Scientist: The target is an Ohr family peroxiredoxin from Enterococcus faecium: IDRPGIHSEGTNPEQLFAAGYASCFNGAVQHMLEENNIESDSEVKARVSLFQLEDGGYRIGVVLEVSLPGLEKDQAEKIAEEAHAFCPYSKATRGNIDVEVTIVE

The starting design is an 89-residue minibinder: METFADFMKELADLLMDDADDDDDGDDSKGFAEMAAEMFETQAEQAEKMDEKKAKKFAKNQAKSLKSTFEDNGFNDKLIKALKKFLEKM

Modelled complex:
Amino acid sequence: IDRPGIHSEGTNPEQLFAAGYASCFNGAVQHMLEENNIESDSEVKARVSLFQLEDGGYRIGVVLEVSLPGLEKDQAEKIAEEAHAFCPYSKATRGNIDVEVTIVE
Amino acid sequence: METFADFMKELADLLMDDADDDDDGDDSKGFAEMAAEMFETQAEQAEKMDEKKAKKFAKNQAKSLKSTFEDNGFNDKLIKALKKFLEKM
């Protein structure tokens, strides 16, 4: 058996990228909340997808689902936009890959 | 369970161990090292906060990582470590 599956061992590069991005982005969210004198819990779930192109190359896509239960939707969207501008992972990927940031309830 | 910094280091060590078992080679190790450095940065961010804010921040970070690990299919060892940390919060 050389493919143990998701419930066994090891991780892959896109999973590791997701872990770093979620940590980075949620830290950025908390930073923006502090800058705006807002107190809220926050949670970020990152999902990274790997897509094979027709020429045999690859691209990735990222979805960041942000939960800010203490904020109204428009306020949460503003915080998430500020976090997206602040986060180093977002700065590294801007203009290169598709990163979707969504507020979830 | 110890400090948030100790936990983040433990988590980073677990990620590095999983990356070494992956046949994707140096790519996985490089990404694991990036994640580990971000975990350290988050621990440093928490150290600048008062105790109440630091505890809330640590809980929020652990929940985010747990949700991300579960959604992306990380192995049970990593998920169990996060669950244990959250139970002690």
């Amino acid at each position: 058996i050389d493919r143990p599956g998701i419930h066994s061992e090891g991780t892959n590069p896109e999973q590791l990228f997701a872990a770093g991005y979620a940590s980075c982005f949620n830290g950025a969210v908390q930073h923006m909340l502090e800058e705006n004198n807002i107190e809220s819990d926050s949670e970020v779930k990152a999902r990274v997808s790997l897509f094979q192109l027709e020429d045999g190359g690859y691209r990735i896509g990222v979805v960041l689902e942000v939960s800010l239960p203490g904020l109204e939707k428009d306020q949460a969207e503003k915080i998430a936009e500020e976090a997206h501008a602040f986060c180093p992972y977002s700065k590294a990927t801007r203009g290169n890959i598709d990163v979707e940031v969504t507020i979830v309830e | 369970m110890e400090t948030f910094a100790d936990f983040m280091k433990e988590l980073a060590d677990l990620l590095m161990d999983d990356a070494d078992d992956d046949d994707d080679g140096d790519d996985s190790k490089g990404f694991a090292e990036m994640a580990a450095e971000m975990f350290e940065t988050q621990a440093e961010q928490a150290e600048k906060m008062d105790e109440k804010k630091a505890k809330k921040f640590a809980k929020n970070q652990a929940k985010s990582l747990k949700s991300t690990f579960e959604d992306n299919g990380f192995n049970d060892k990593l998920i169990k470590a996060l669950k244990k940390f959250l139970e002690k919060m």

How does it sit on the target?

Colleague: The complexes are modeled and the outcomes are predicted from them, so neither is a measurement. The binder's second helix lies across target P13, L16, F17, S23, C24 and Y89. Its third helix meets target N26 and follows the strand from D41 to R47, forming backbone hydrogen bonds and salt bridges. This is our initial parent sequence, which gives way whenever a variant does better.

Scientist: Is A32I likely to harm binding?

Colleague: Yes, it is predicted to be very harmful. A32, in helix 2, rests against target L16, and with isoleucine the binder has no reliable placement. A bulky, branched side chain probably doesn't fit.

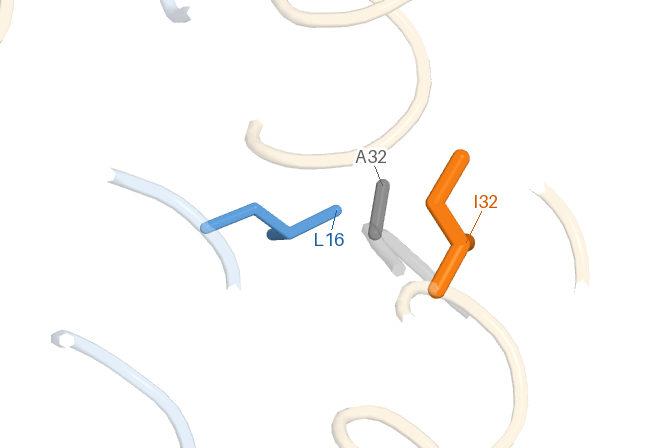
A32I beside target L16, with the old side chain gray, the new one orange and target residues blue. Dashes in these pictures mark polar contacts in a single prediction; the text counts only contacts that most of the models share.

Scientist: Does A32M improve binding?

Colleague: No, predicted binding is worse, and the placement is again uncertain. Methionine is more flexible than isoleucine and costs less, but still seems too large beside target L16.

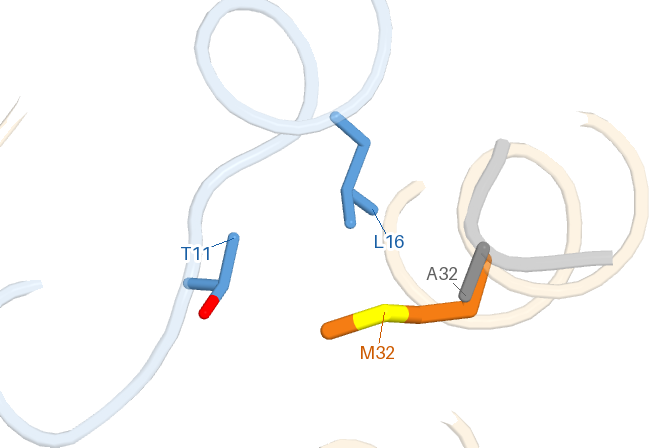
A32M with target T11 and L16.

Scientist: Does A32V+Q42E+N60T+L65M show enhanced affinity over the parent sequence?

Colleague: No, predicted affinity is greatly diminished. In the parent sequence, binder Q42 touches target S23, binder N60 meets target N26 and D41, and binder L65 grazes target A19 and S23. The variant has no dependable pose. Enlarging binder A32 is a suspect, but the changes can't be separated.

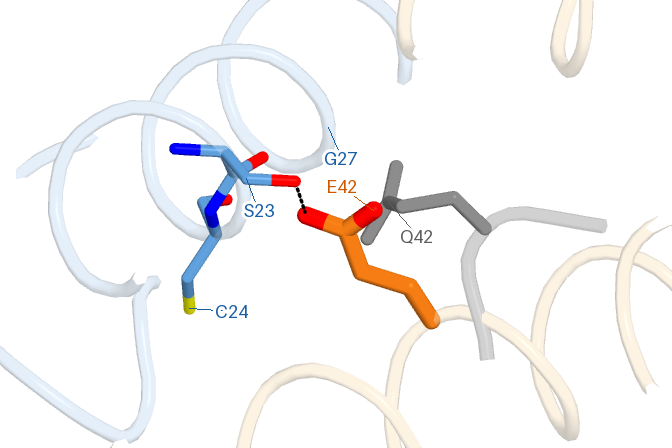
Q42E with target S23, C24 and G27.

Scientist: Is L15E+A32M+F39L likely to be harmful?

Colleague: Yes, severely so in the prediction, with no convincing docked position. A32M is unfavorable alone. The other changes put a charge near hydrophobic target L16 and remove the ring lying against target S23, either of which might add to the damage.

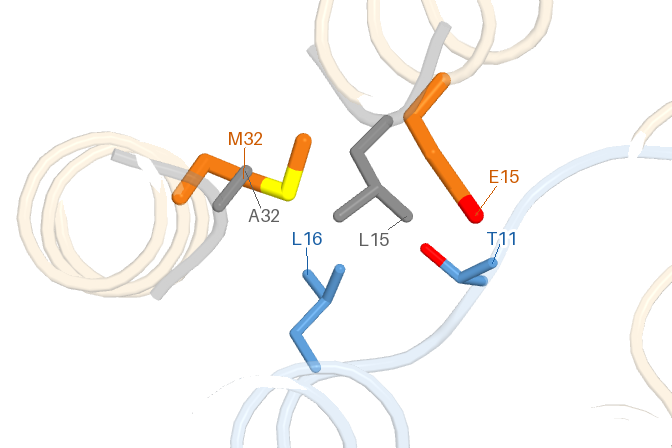
A32M and L15E with target T11 and L16, the variant laid onto the parent sequence's pose.

Scientist: Does Q42N improve binding?

Colleague: Yes, predicted binding improves, and this becomes the parent sequence. In helix 2, glutamine simply rests on target S23, whereas asparagine also hydrogen-bonds to its side chain and backbone. Being a carbon shorter apparently places the amide better. Binder Q45 also settles against target G27, although binder M38 leaves target S23.

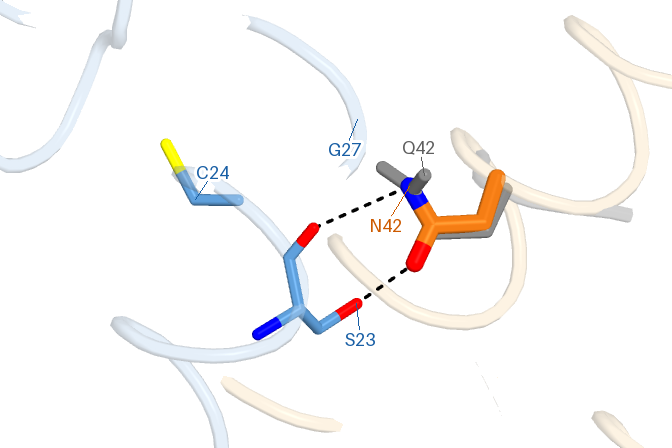
Q42N with target S23, C24 and G27.

Scientist: Does M38I enhance affinity?

Colleague: No, computed affinity is diminished. Isoleucine keeps methionine's contacts with target C24 and Y89 and adds S23, but binder N42 loses its packing on that serine and binder Q45 loses target G27. Branching near the backbone may shift this stretch of helix 2.

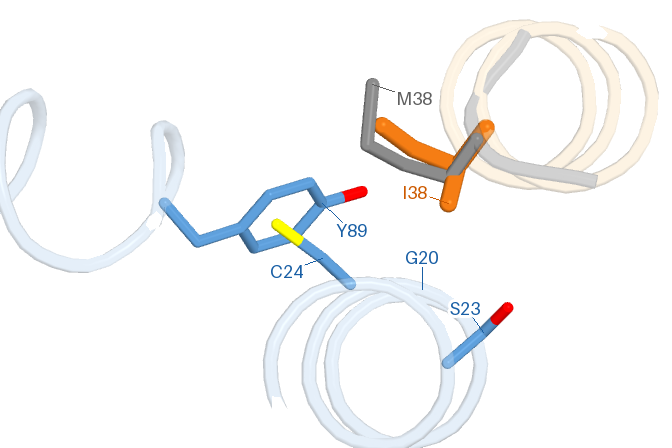
M38I with target G20, S23, C24 and Y89.

Scientist: Is N42E likely to hurt?

Colleague: Yes, it is predicted to be harmful. Glutamate keeps the hydrogen bond to the side chain of target S23 but loses the one to its backbone, and binder Q45 and F57 come off target G27. It is longer than asparagine and lacks the amide's hydrogen-bond donor, and both differences may matter.

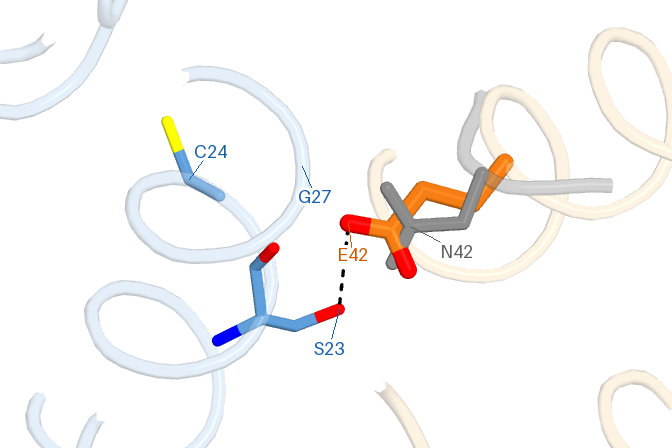
N42E with target S23, C24 and G27.

Scientist: Does F39W improve binding?

Colleague: No, modeled binding is much worse. Phenylalanine lies against target S23, while tryptophan hydrogen-bonds to it. Binder N42 loses its packing and side-chain bond to that serine, and binder Q45 its bond to target G27, so the larger ring seems to displace its helix 2 neighbors.

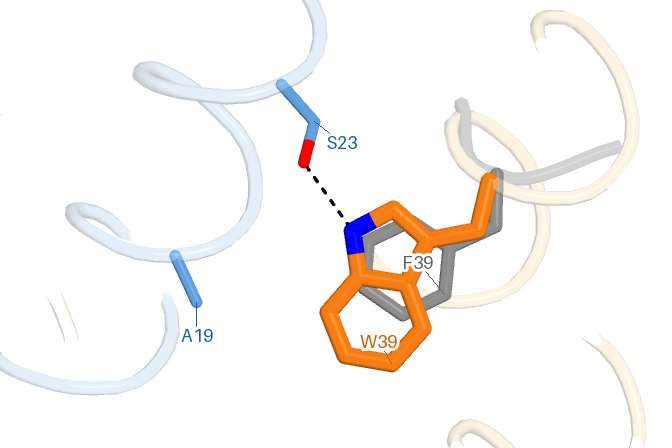
F39W with target A19 and S23.

Scientist: Does D71E show enhanced affinity over the parent sequence?

Colleague: Yes, predicted affinity is enhanced, and the change is kept. Near the end of helix 3, either acid forms salt bridges with target K45 and R47 and rests on K45. Glutamate also lies against R47, probably thanks to its longer reach, and binder N72 gains a hydrogen bond to the backbone of target V48.

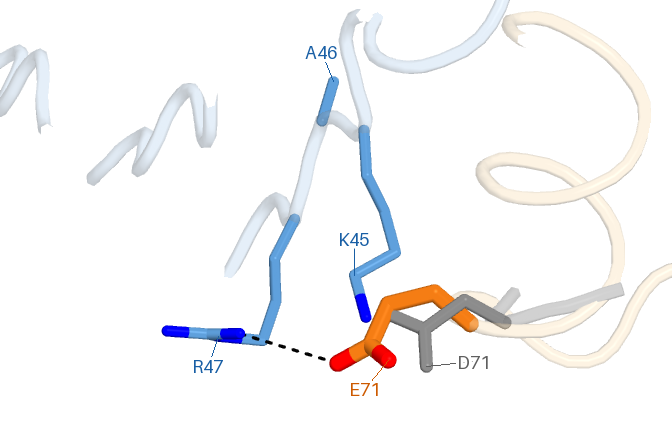
D71E with target K45, A46 and R47.

Scientist: Is L15K+D18E+N72D likely to be harmful?

Colleague: Yes, it is expected to be very harmful, and no trustworthy pose emerges. In the parent sequence, binder L15 touches target L16, binder D18 skims target E9 to T11, and binder N72 bonds to the backbone of target A46 and V48. Aspartate can't donate hydrogen bonds as asparagine does, and lysine charges a hydrophobic contact, but neither explanation is isolated.

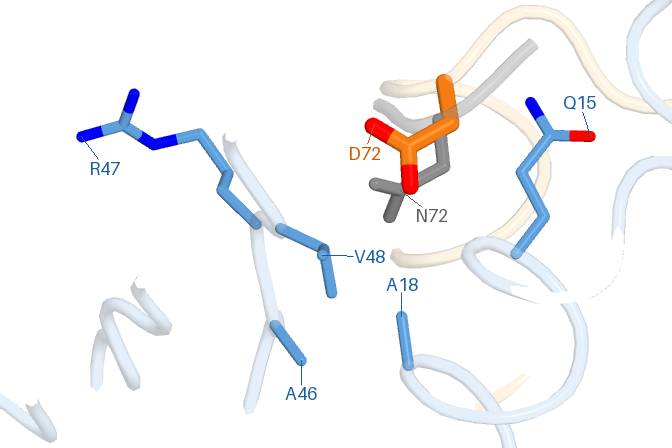
N72D with target Q15, A18, A46, R47 and V48.

Scientist: Does D18Y+F69I+N75G improve binding?

Colleague: No, predicted binding is worse. None of the new residues holds a lasting contact. Binder D18 and N75 only brush the target anyway, whereas binder F69 covers target A19, so losing that ring is a plausible cause. Binder A32 also comes away from target L16.

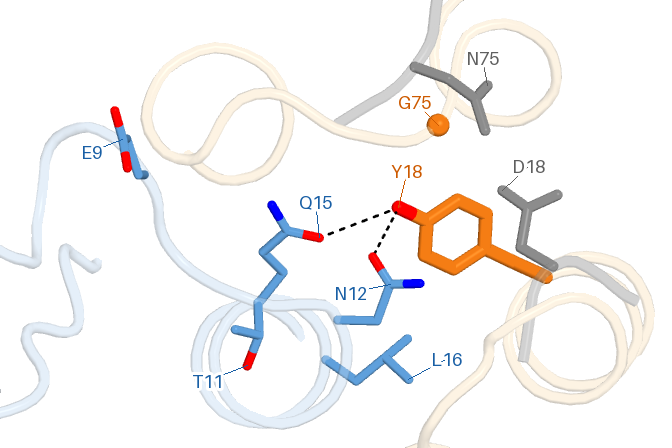
D18Y and N75G with target E9, T11, N12, Q15 and L16.

Scientist: Does K56I+Q61N+N75V enhance affinity?

Colleague: No, computed affinity drops sharply. Binder Q61, in helix 3, hydrogen-bonds to target N26 and the S23 backbone, which the shorter asparagine hardly reaches. Isoleucine loosens the contact with target D41 and removes a complementary charge. Valine gains contact with target G10, apparently too little to compensate.

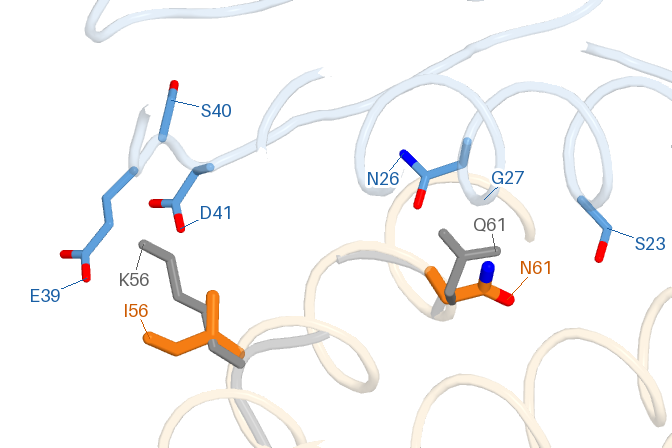
Q61N and K56I with target S23, N26, G27, E39, S40 and D41.

Scientist: Is M38Q+K56R+S64T likely to harm binding?

Colleague: No, it is predicted to be beneficial, and all three carry forward. Where lysine only touches target D41, arginine forms salt bridges with E39 and D41 and leans on S40. Threonine keeps serine's hydrogen bonds to target N26 and V44 and adds contact with A22, presumably through its methyl group. Glutamine retains target C24 but trades G20 and Y89 for S23. No single change can take the credit.

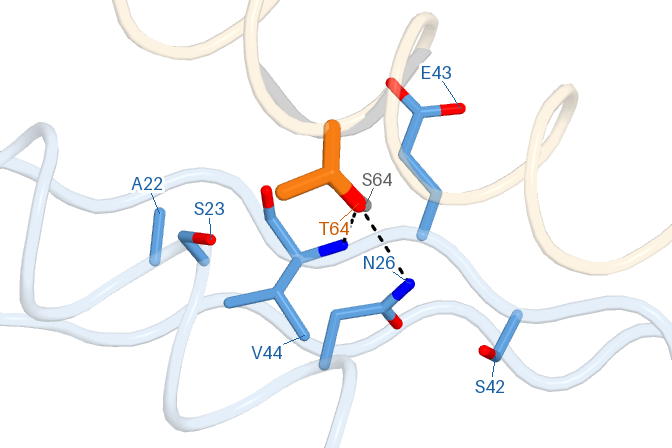
S64T with target A22, S23, N26, S42, E43 and V44.

Scientist: Does K48M improve binding?

Colleague: No, it is predicted to be roughly neutral, so the parent sequence stays. Neither side chain at this helix 2 position keeps in touch with the target.

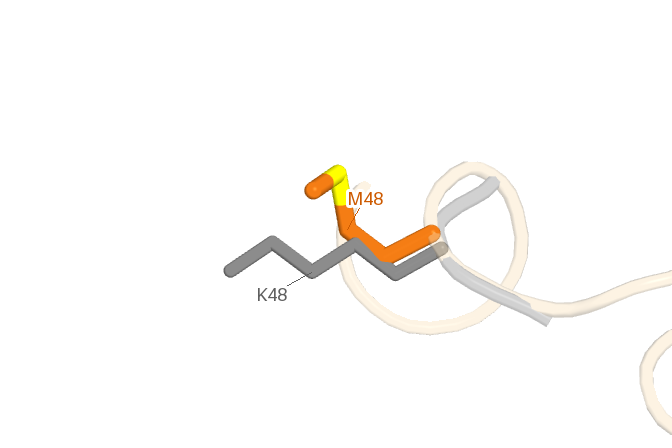
K48M, with no target residue near enough to draw.

Scientist: Does F57V show enhanced affinity?

Colleague: No, modeled affinity is diminished. From helix 3, the ring covers target G27 and Q30, while valine scarcely reaches Q30. Binder Q45 also loses target G27, and binder Q61 its hydrogen bond to target N26, despite new bonds elsewhere. Glycine likely leaves a hollow that a large side chain fills better.

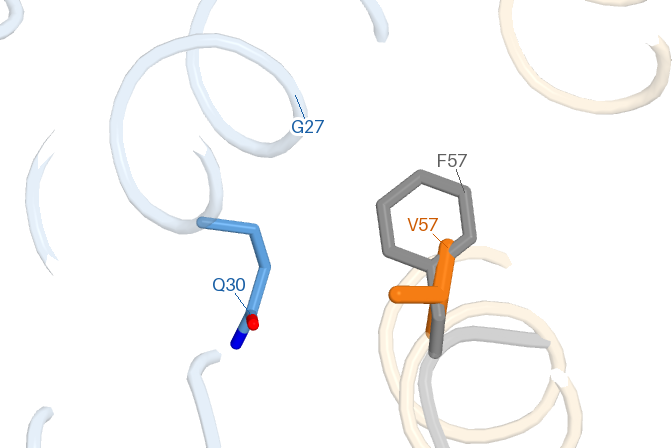
F57V with target G27 and Q30.

Scientist: Is A35L likely to be harmful?

Colleague: Yes, the predicted harm is large. This helix 2 alanine lightly contacts target L16, G20 and Y89. Leucine presses on target A19, but binder F39 loses its packing on target S23, and binder Q61 on target N26. The added bulk may wedge the surfaces apart, so light contact needn't mean spare room.

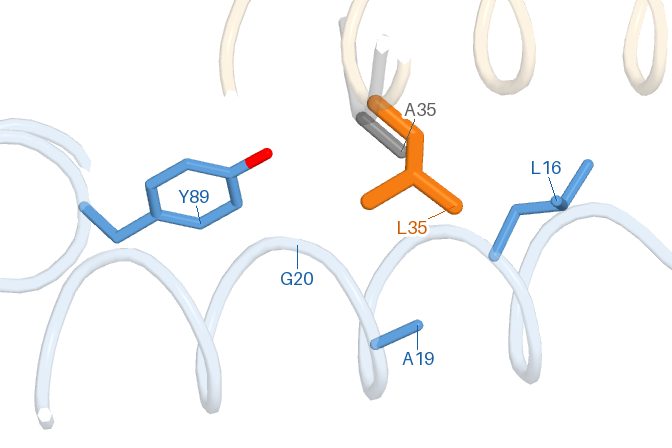
A35L with target L16, A19, G20 and Y89.

Scientist: Does M1N+D21K+F31M+E87K improve binding?

Colleague: Yes, predicted binding improves, making this the parent sequence. Only binder position 31 steadily touches the target, and methionine covers the same hydrophobic patch as phenylalanine, target P13, L16 and F17. The contacts don't explain the gain, though a more flexible fit or the more positive overall charge could contribute.

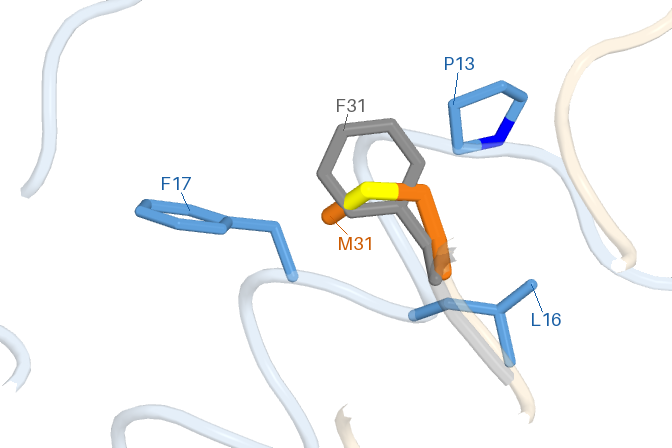
F31M with target P13, L16 and F17.

Scientist: Does D18N+K63V+L65I+N72L enhance affinity?

Colleague: No, expected affinity is greatly diminished. Leucine nestles against target Q15 and A18 but cannot make asparagine's bonds to the A46 and V48 backbone, and binder E71 loses its salt bridge with target R47. That may be the main cost, though it isn't isolated. Binder N18 loosens from target T11, while binder V63 still touches target E43 and binder I65 remains marginal.

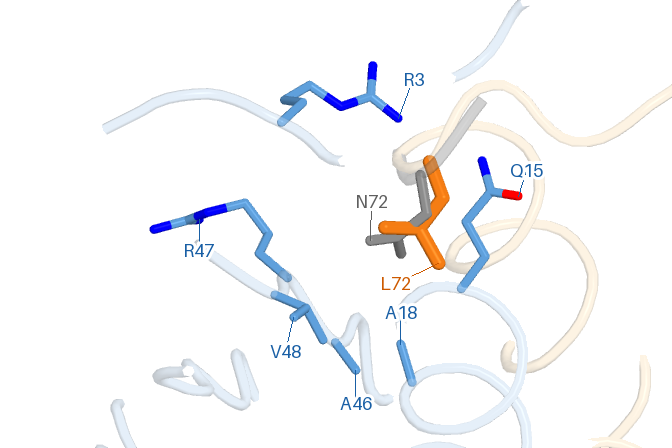
N72L with target R3, Q15, A18, A46, R47 and V48.

Scientist: Is N42E likely to be harmful in this parent sequence?

Colleague: Yes, it is again predicted to hurt. Glutamate keeps a hydrogen bond to target S23 and adds packing there, but binder Q45 and F57 lose target G27 as before. The repetition suggests that the cost falls on neighboring contacts.

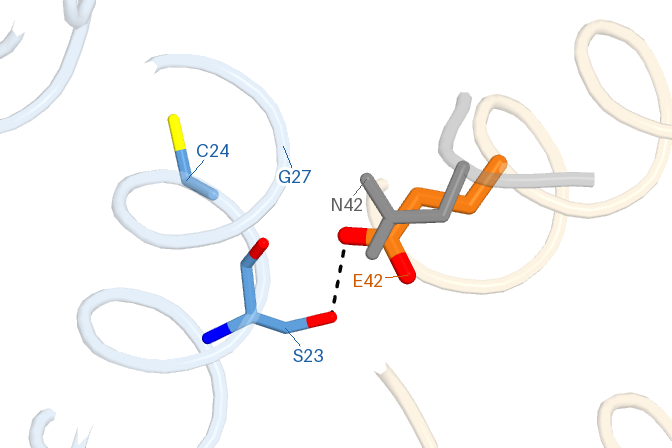
N42E with target S23, C24 and G27.

Scientist: Which design is best overall?

Colleague: It carries M1N+D21K+F31M+M38Q+Q42N+K56R+S64T+D71E+E87K, has a confidently modeled interface, and is predicted to bind far better than the start: NETFADFMKELADLLMDDADKDDDGDDSKGMAEMAAEQFETNAEQAEKMDEKKAKRFAKNQAKTLKSTFEENGFNDKLIKALKKFLKKM

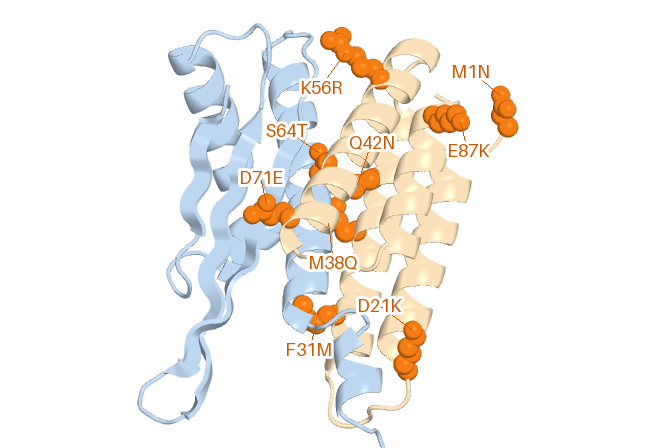
The final complex, with the target pale blue, the binder pale orange and side chains that differ from the start as orange spheres.

Scientist: What does this target want from a binder?

Colleague: On binder helix 2, the predictions favor a hydrophobic side chain at 31 for target P13, L16 and F17, and small alanines at 32 and 35. Around target S23 they favor phenylalanine at binder 39 and a short, neutral amide at 42, with glutamine accommodated at 38.

On helix 3, they favor a ring at 57 over target G27 and Q30, and glutamate at 71 for target K45 and R47. Combined changes give less direct support for arginine at 56 facing target E39 and D41, glutamine at 61 reaching target S23 and N26, and phenylalanine at 69 over target A19. Binder T64, T68 and N72 supply hydrogen bonds to the target strand's backbone.

The predictions disfavor extra bulk at binder 32, 35 and 39, isoleucine at 38, glutamate at 42, a small side chain at 57 and, less certainly, losing the amide at 72. A new contact tends not to pay when it costs the neighbors their hold on target S23, N26 and G27.